Side-chain preferences of a minibinder against a phage transcriptional regulator

The target, a phage transcriptional regulator from Enterobacterales, was represented by this sequence: MNCTKTNSLNGRIKAAEQVINHFSSPYQAAKALECSYEAIKTYRKRGLPEKVALLCHMSTDIPYTYNPADYGRNPENLSLVLTKPAHQ

The starting design was a 67-residue minibinder: SVKTFEDARKLADAVIRNFVKMLKSPEYQKSTRLIAKVISKIIELAEALDARKSPKEIVKVIKEVLN

The predicted pose of the binder on its target:
Amino acid sequence: MNCTKTNSLNGRIKAAEQVINHFSSPYQAAKALECSYEAIKTYRKRGLPEKVALLCHMSTDIPYTYNPADYGRNPENLSLVLTKPAHQ
Amino acid sequence: SVKTFEDARKLADAVIRNFVKMLKSPEYQKSTRLIAKVISKIIELAEALDARKSPKEIVKVIKEVLN
């Protein structure tokens, strides 16, 4: 079984589908993410870019949770970002 | 002073935590451009930590993202 890079790409493609399918249409997704419809098509084929994934993760309206493994990030280095910093 | 990777990581984590708090505020939720800027700073810090850069280099990145 070939892993790592292929699995990360599949994870980023699944992330794109999850975000885009939250909206009533790909056109509504493009409007909400302030990108072109062509960018939406690209995300479905090449995966959700990390910057867009984190944007969606921080949105209260989009039911998407950023997965560091999809982008090759060590989750221990990001645990405070992803599991909640202490409220100050 | 920051002398070890763990010291630098703790400082970077505190900065990232403050950026995440900013992103959850109503002001930032209304501006994709402001969110994107803060996200770029978080990614820059995460890259430095993932690469295990020296404490001095991590502090330099921290200073740059806070500018």
């Amino acid at each position: 079984m070939n892993c790592t890079k292929t699995n990360s790409l599949n994870g980023r493609i699944k992330a794109a589908e999850q975000v885009i399918n939250h909206f009533s249409s790909p056109y509504q997704a493009a409007k909400a993410l302030e990108c072109s419809y062509e960018a939406i098509k690209t995300y479905r084929k090449r995966g959700l870019p990390e910057k867009v994934a984190l944007l969606c993760h921080m949105s209260t309206d989009i039911p998407y949770t950023y997965n560091p493994a999809d982008y090759g990030r060590n989750p221990e280095n990001l645990s405070l970002v992803l599991t909640k910093p202490a409220h100050q | 002073s920051v002398k070890t990777f763990e010291d630098a990581r703790k400082l970077a984590d505190a900065v990232i935590r403050n950026f995440v708090k900013m992103l959850k505020s109503p002001e930032y939720q209304k501006s994709t451009r402001l969110i994107a800027k803060v996200i770029s700073k978080i990614i820059e810090l995460a890259e430095a930590l993932d690469a295990r850069k020296s404490p001095k280099e991590i502090v330099k990145v921290i200073k740059e993202v806070l500018n």

The largely helical site on the target combined nonpolar residues (Leu54, Leu55, Met58, Leu78, Val81) with polar ones (Glu34, Lys51, Thr60, Arg73, Asn77). The binder met it mainly through helix 3, with further contacts from helices 1 and 2. All structures and effects on binding were computed, and none was tested experimentally. Each variant was made from and compared with the current lead, initially the starting design.

I39R placed a charge in binder helix 3, where Ile39 had rested against target Lys51, Leu54 and Leu55. The calculation disfavored it. No reliable binding arrangement emerged, possibly because arginine was too long and polar to lie against the leucines.

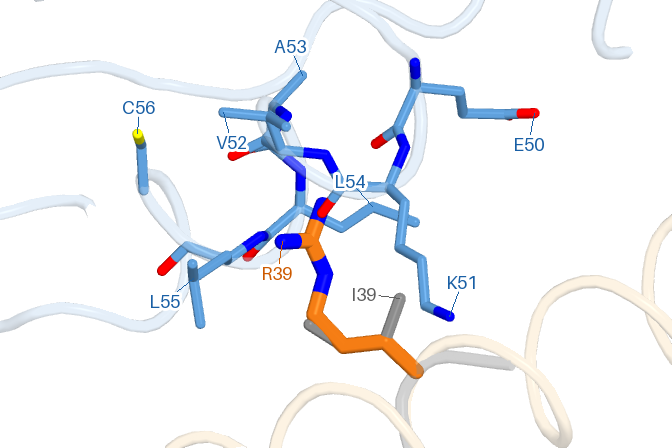
I39R laid onto the earlier pose, with the old side chain gray, the new one orange and target residues, including Lys51, Leu54 and Leu55, blue. The close-ups each come from a single predicted structure, whose polar contacts are dashed; some don't hold up in repeat predictions, and the text doesn't count them.

T32F replaced Thr32 of helix 3, which had hydrogen-bonded to target Glu34 and touched Leu55. The calculation was indifferent to the exchange. The variant's placement was uncertain, leaving no contacts to explain the result.

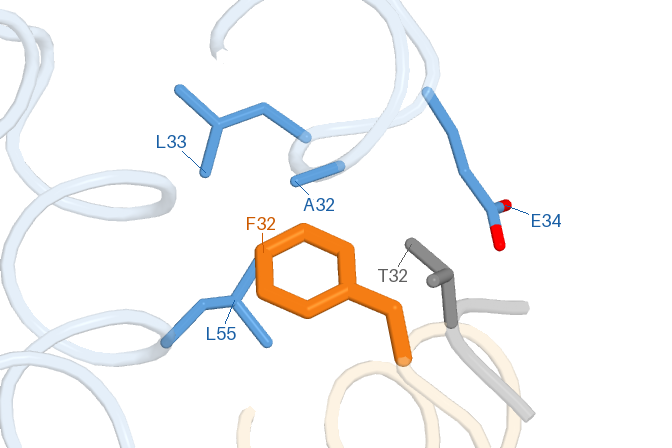
T32F beside target Glu34 and Leu55.

A36R lengthened Ala36, a helix 3 residue without consistent target contact. It was neither favored nor disfavored. The arginine hydrogen-bonded to the backbone of target Leu33, to no apparent advantage.

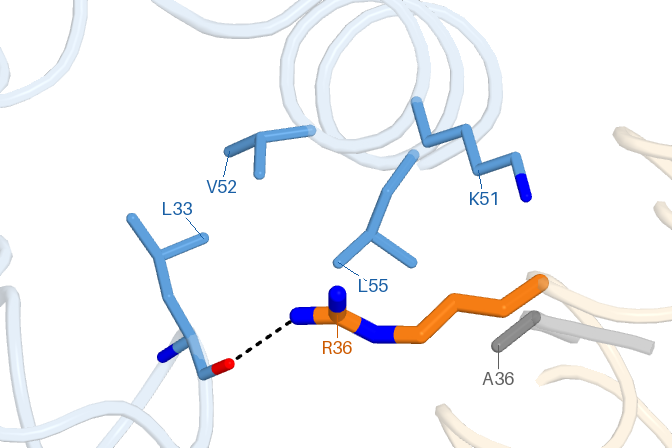
A36R with target Leu33, Lys51 and Leu55.

T32V exchanged the hydroxyl that had bonded to target Glu34 for a methyl group. The calculation favored this variant, which became the current lead. Val32 lay against target Leu33, Glu34 and Leu55, and binder Gln29 gained hydrogen bonds to target Thr60, although binder Ile39 and Ile43 lost contact with target Leu55 and Glu50, respectively. A nonpolar group of threonine's shape probably suited the neighboring leucines.

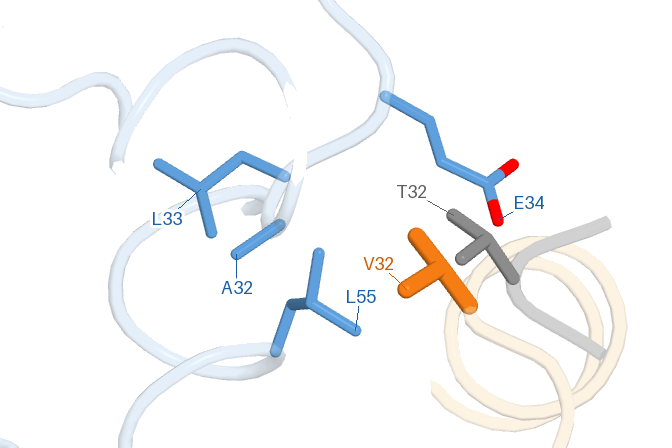
T32V among target Leu33, Glu34 and Leu55.

I39F introduced a ring where Ile39 now touched target Leu54 and Met58. It was strongly disfavored. The complex could not be modeled with confidence, suggesting that nonpolar character alone was insufficient here.

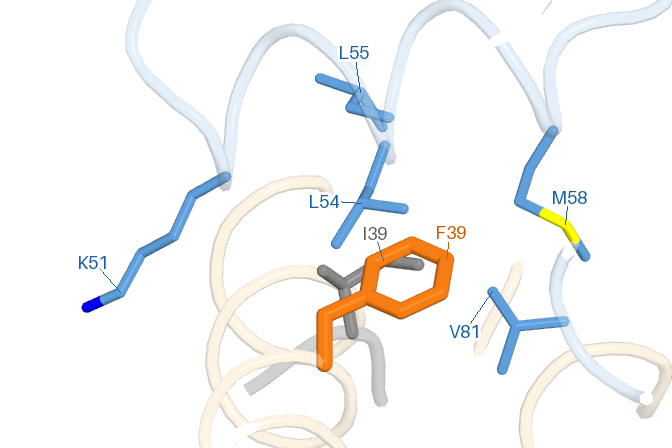
I39F near target Leu54, Leu55 and Met58.

I39W presented a larger ring system to the same leucine and methionine. The calculation disfavored it, again without a dependable binding arrangement. Every replacement at this position was larger than isoleucine, so space may have been limiting, although size did not explain why phenylalanine fared worst.

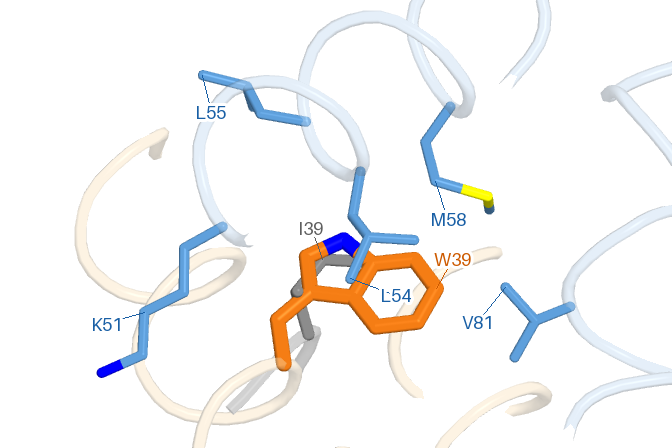
I39W near target Leu54, Met58 and Val81.

E47K reversed the charge of Glu47 in helix 3, a salt-bridge partner of target Arg73. Predicted binding was essentially unchanged. Lys47 only grazed the arginine, implying that the glutamate's bridge had offered little net benefit.

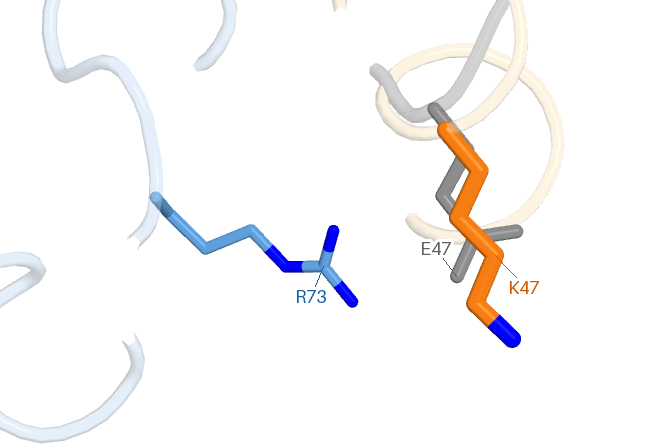
E47K opposite target Arg73.

Q29N shortened Gln29 of helix 2, which had hydrogen-bonded to the target backbone at Met58 and Thr60 and to the Thr60 side chain. This edit was disfavored. The binder's position became uncertain, perhaps because the shorter amide could not reach those partners.

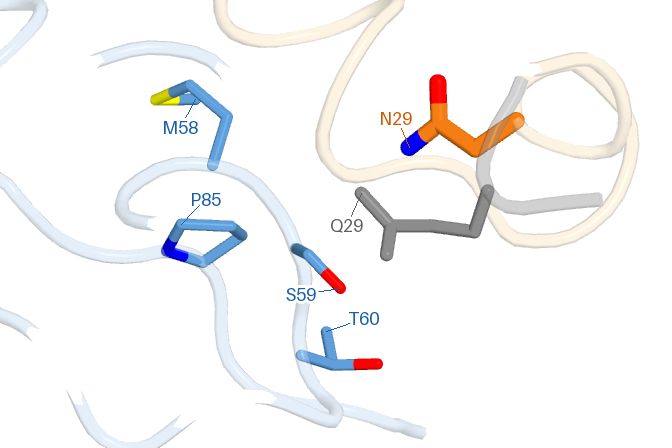
Q29N laid onto the earlier pose, beside target Met58, Ser59 and Thr60.

V32S put a small polar residue where Val32 had met target Leu33, Glu34 and Leu55. The calculation favored keeping valine. Serine gave no trustworthy model of the complex, plausibly for lack of nonpolar surface.

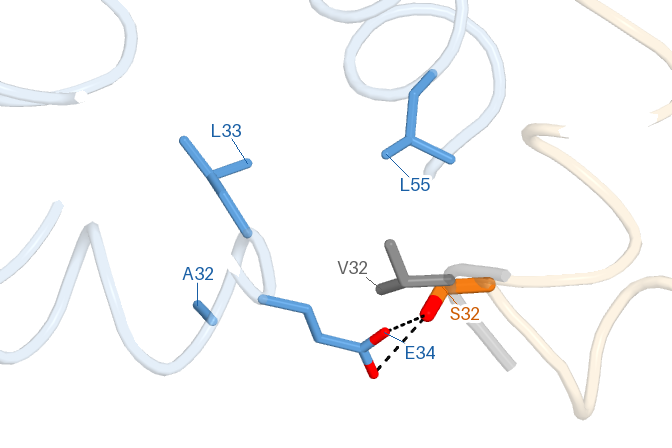
V32S with target Leu33, Glu34 and Leu55.

I35M altered Ile35 of helix 3, which had leaned on target Leu55. Strongly favored by the calculation, it joined T32V in the current lead. Met35 reached both Leu55 and Met58 on the target, and binder Ile39 regained contact with Leu55. The longer, unbranched chain presumably followed this nonpolar surface more closely.

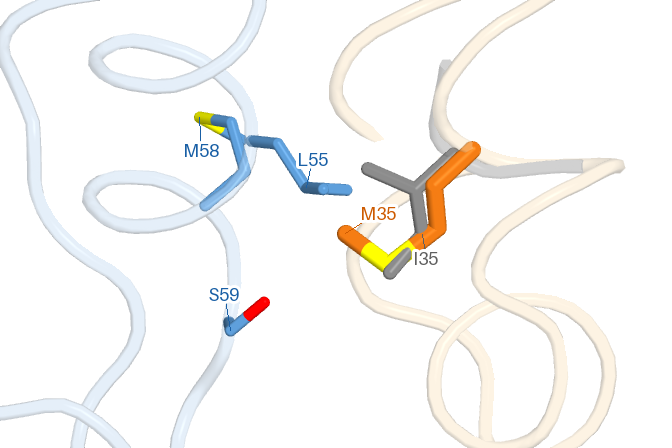
I35M against target Leu55 and Met58.

M35W enlarged the methionine that spanned target Leu55 and Met58. The calculation disfavored it by a wide margin. Trp35 kept these contacts and added target Ser59, but binder Gln29 lost its hydrogen bonds to target Met58 and Thr60. The rigid ring may have displaced the glutamine from its partners.

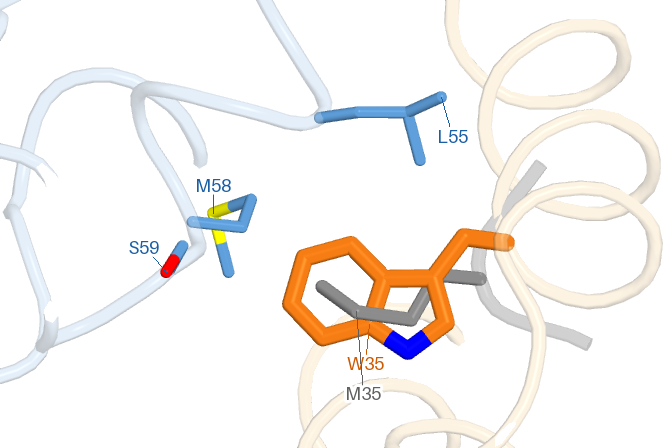
M35W against target Leu55, Met58 and Ser59.

A36W added bulk at Ala36, which by then brushed target Lys51 and Leu55. The variant was disfavored. Trp36 contacted target Lys51, Val52 and Leu55, while binder Gln29 lost its packing against target Thr60. Unlike the flexible arginine tolerated earlier, tryptophan may have forced the interface to shift.

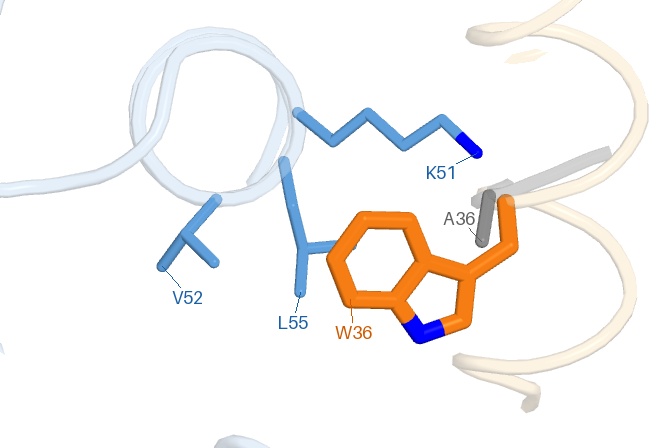
A36W beside target Lys51, Val52 and Leu55.

D50Y replaced Asp50 of helix 3, which had formed a salt bridge with target Arg73 and a hydrogen bond with Asn77. The calculation disfavored the tyrosine. It merely rested on Asn77, and binder Ile39 and Leu49 lost contact with target Lys51 and Asn77, respectively. The ring apparently could not compensate for the missing polar interactions.

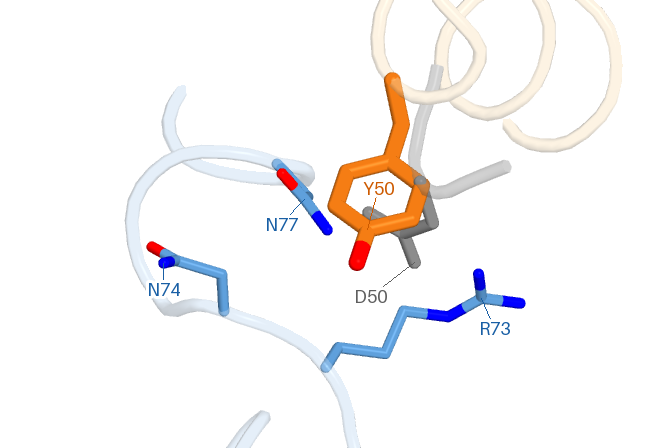
D50Y near target Arg73 and Asn77.

V32G removed the side chain that lay against target Glu34 and Leu55. This change was disfavored. Glycine made only faint contact with either, consistent with a preference for compact nonpolar packing, and may also have loosened the helix.

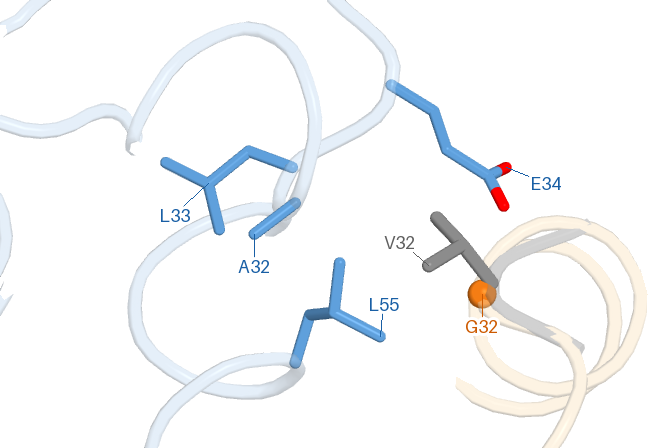
V32G near target Glu34 and Leu55.

Q29G removed the amide that had bonded to target Met58 and Thr60 and lain alongside Ser59. It was heavily disfavored. Gly29 held no lasting contact with the target, which, together with Q29N, suggested that both glutamine's reach and its hydrogen bonds mattered.

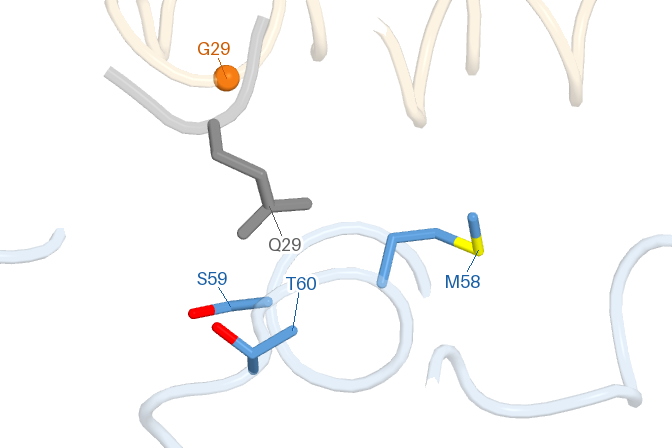
Q29G with target Met58, Ser59 and Thr60.

E47D shortened the glutamate paired with target Arg73 while preserving its charge. The calculation favored the edit, and it was carried into the current lead. Asp47 made the same salt bridge, so the contacts did not explain the gain. A less flexible side chain might have cost less to hold in place.

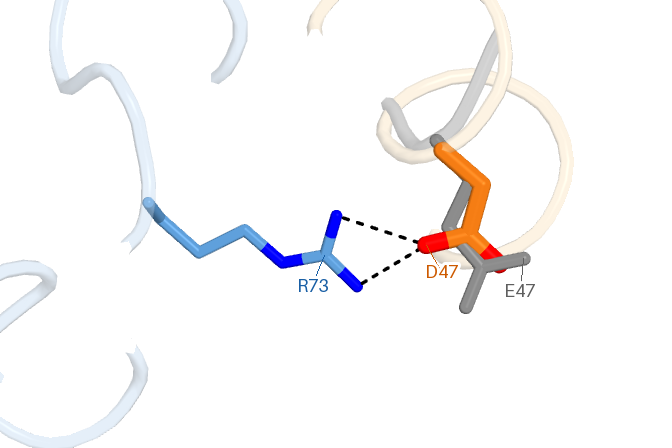
E47D opposite target Arg73.

K24R changed Lys24 of helix 1, which had touched target Pro85. The calculation showed no clear preference, and lysine stayed. Arg24 instead hydrogen-bonded to the backbone of target Thr83, seemingly an even trade.

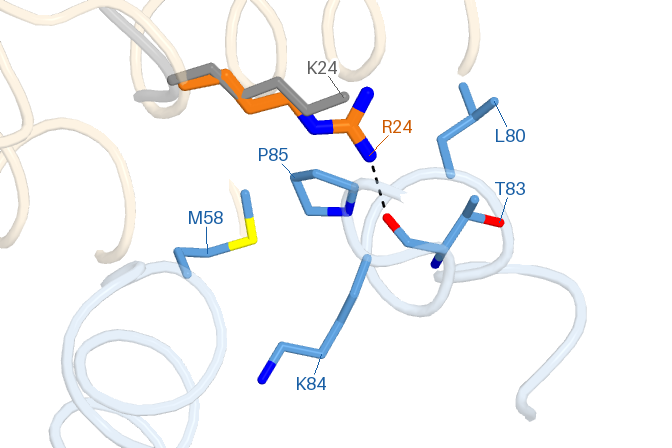
K24R near target Thr83, Lys84 and Pro85.

A46Y enlarged Ala46 of helix 3, which had sat against target Leu78. The outcome was neutral, and alanine was retained. Tyr46 touched target Arg73, Leu78 and Leu82, while binder Asp13 and the Leu49 backbone gained hydrogen bonds to target Ser79 and Asn77, respectively. Why these additions brought no predicted benefit was unclear.

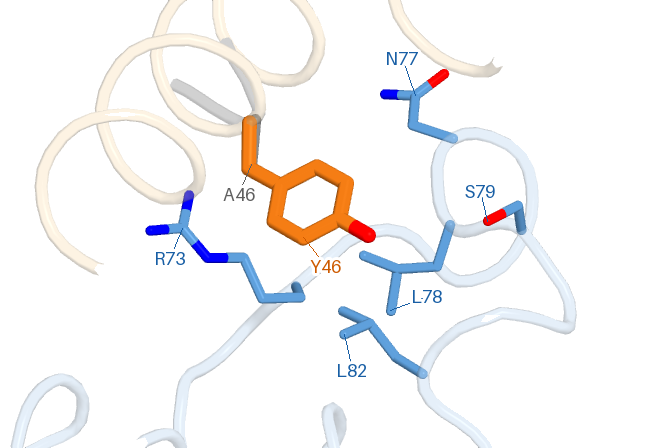
A46Y among target Arg73, Leu78 and Leu82.

I43S trimmed Ile43 of helix 3, which had packed against target Lys51 and Leu54. The calculation favored neither residue, leaving the current lead in place. Ser43 only skimmed target Lys51, Leu54 and Arg73, and binder Val32 lost contact with target Leu55. The isoleucine's packing appeared to contribute little on balance.

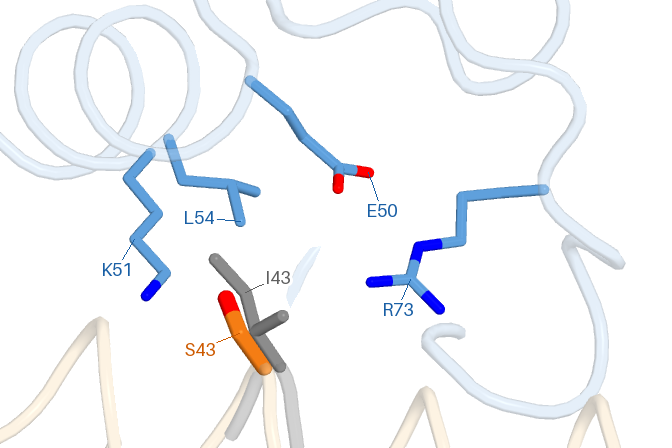
I43S with target Lys51, Leu54 and Arg73.

The best design overall combined T32V, I35M and E47D, had a confidently predicted interface and was strongly favored over the start. Its sequence was: SVKTFEDARKLADAVIRNFVKMLKSPEYQKSVRLMAKVISKIIELADALDARKSPKEIVKVIKEVLN

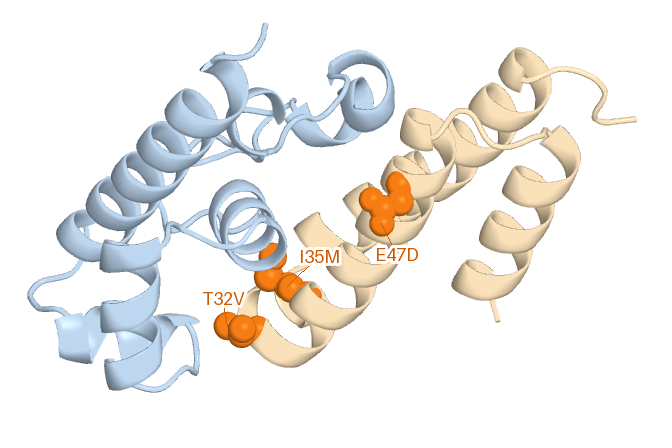
The final complex, with the target pale blue, the binder pale orange and the side chains from T32V, I35M and E47D as orange spheres.

Taken together, the predictions favored a binder that covered target Leu54, Leu55 and Met58 with nonpolar side chains of moderate size: compact Val32, flexible Met35 and branched Ile39. They also favored polar anchors on either side, with binder Gln29 long enough to hydrogen-bond to target Met58 and Thr60, and the short acids Asp47 and Asp50 facing target Arg73, the latter also bonding to Asn77. Binder positions 24, 43 and 46 tolerated the replacements tried. The calculations argued against aromatic residues at binder positions 35, 36, 39 and 50, arginine at 39, and smaller side chains at 29 and 32. Extra contact alone did not ensure better predicted binding, particularly when it came at the expense of Gln29.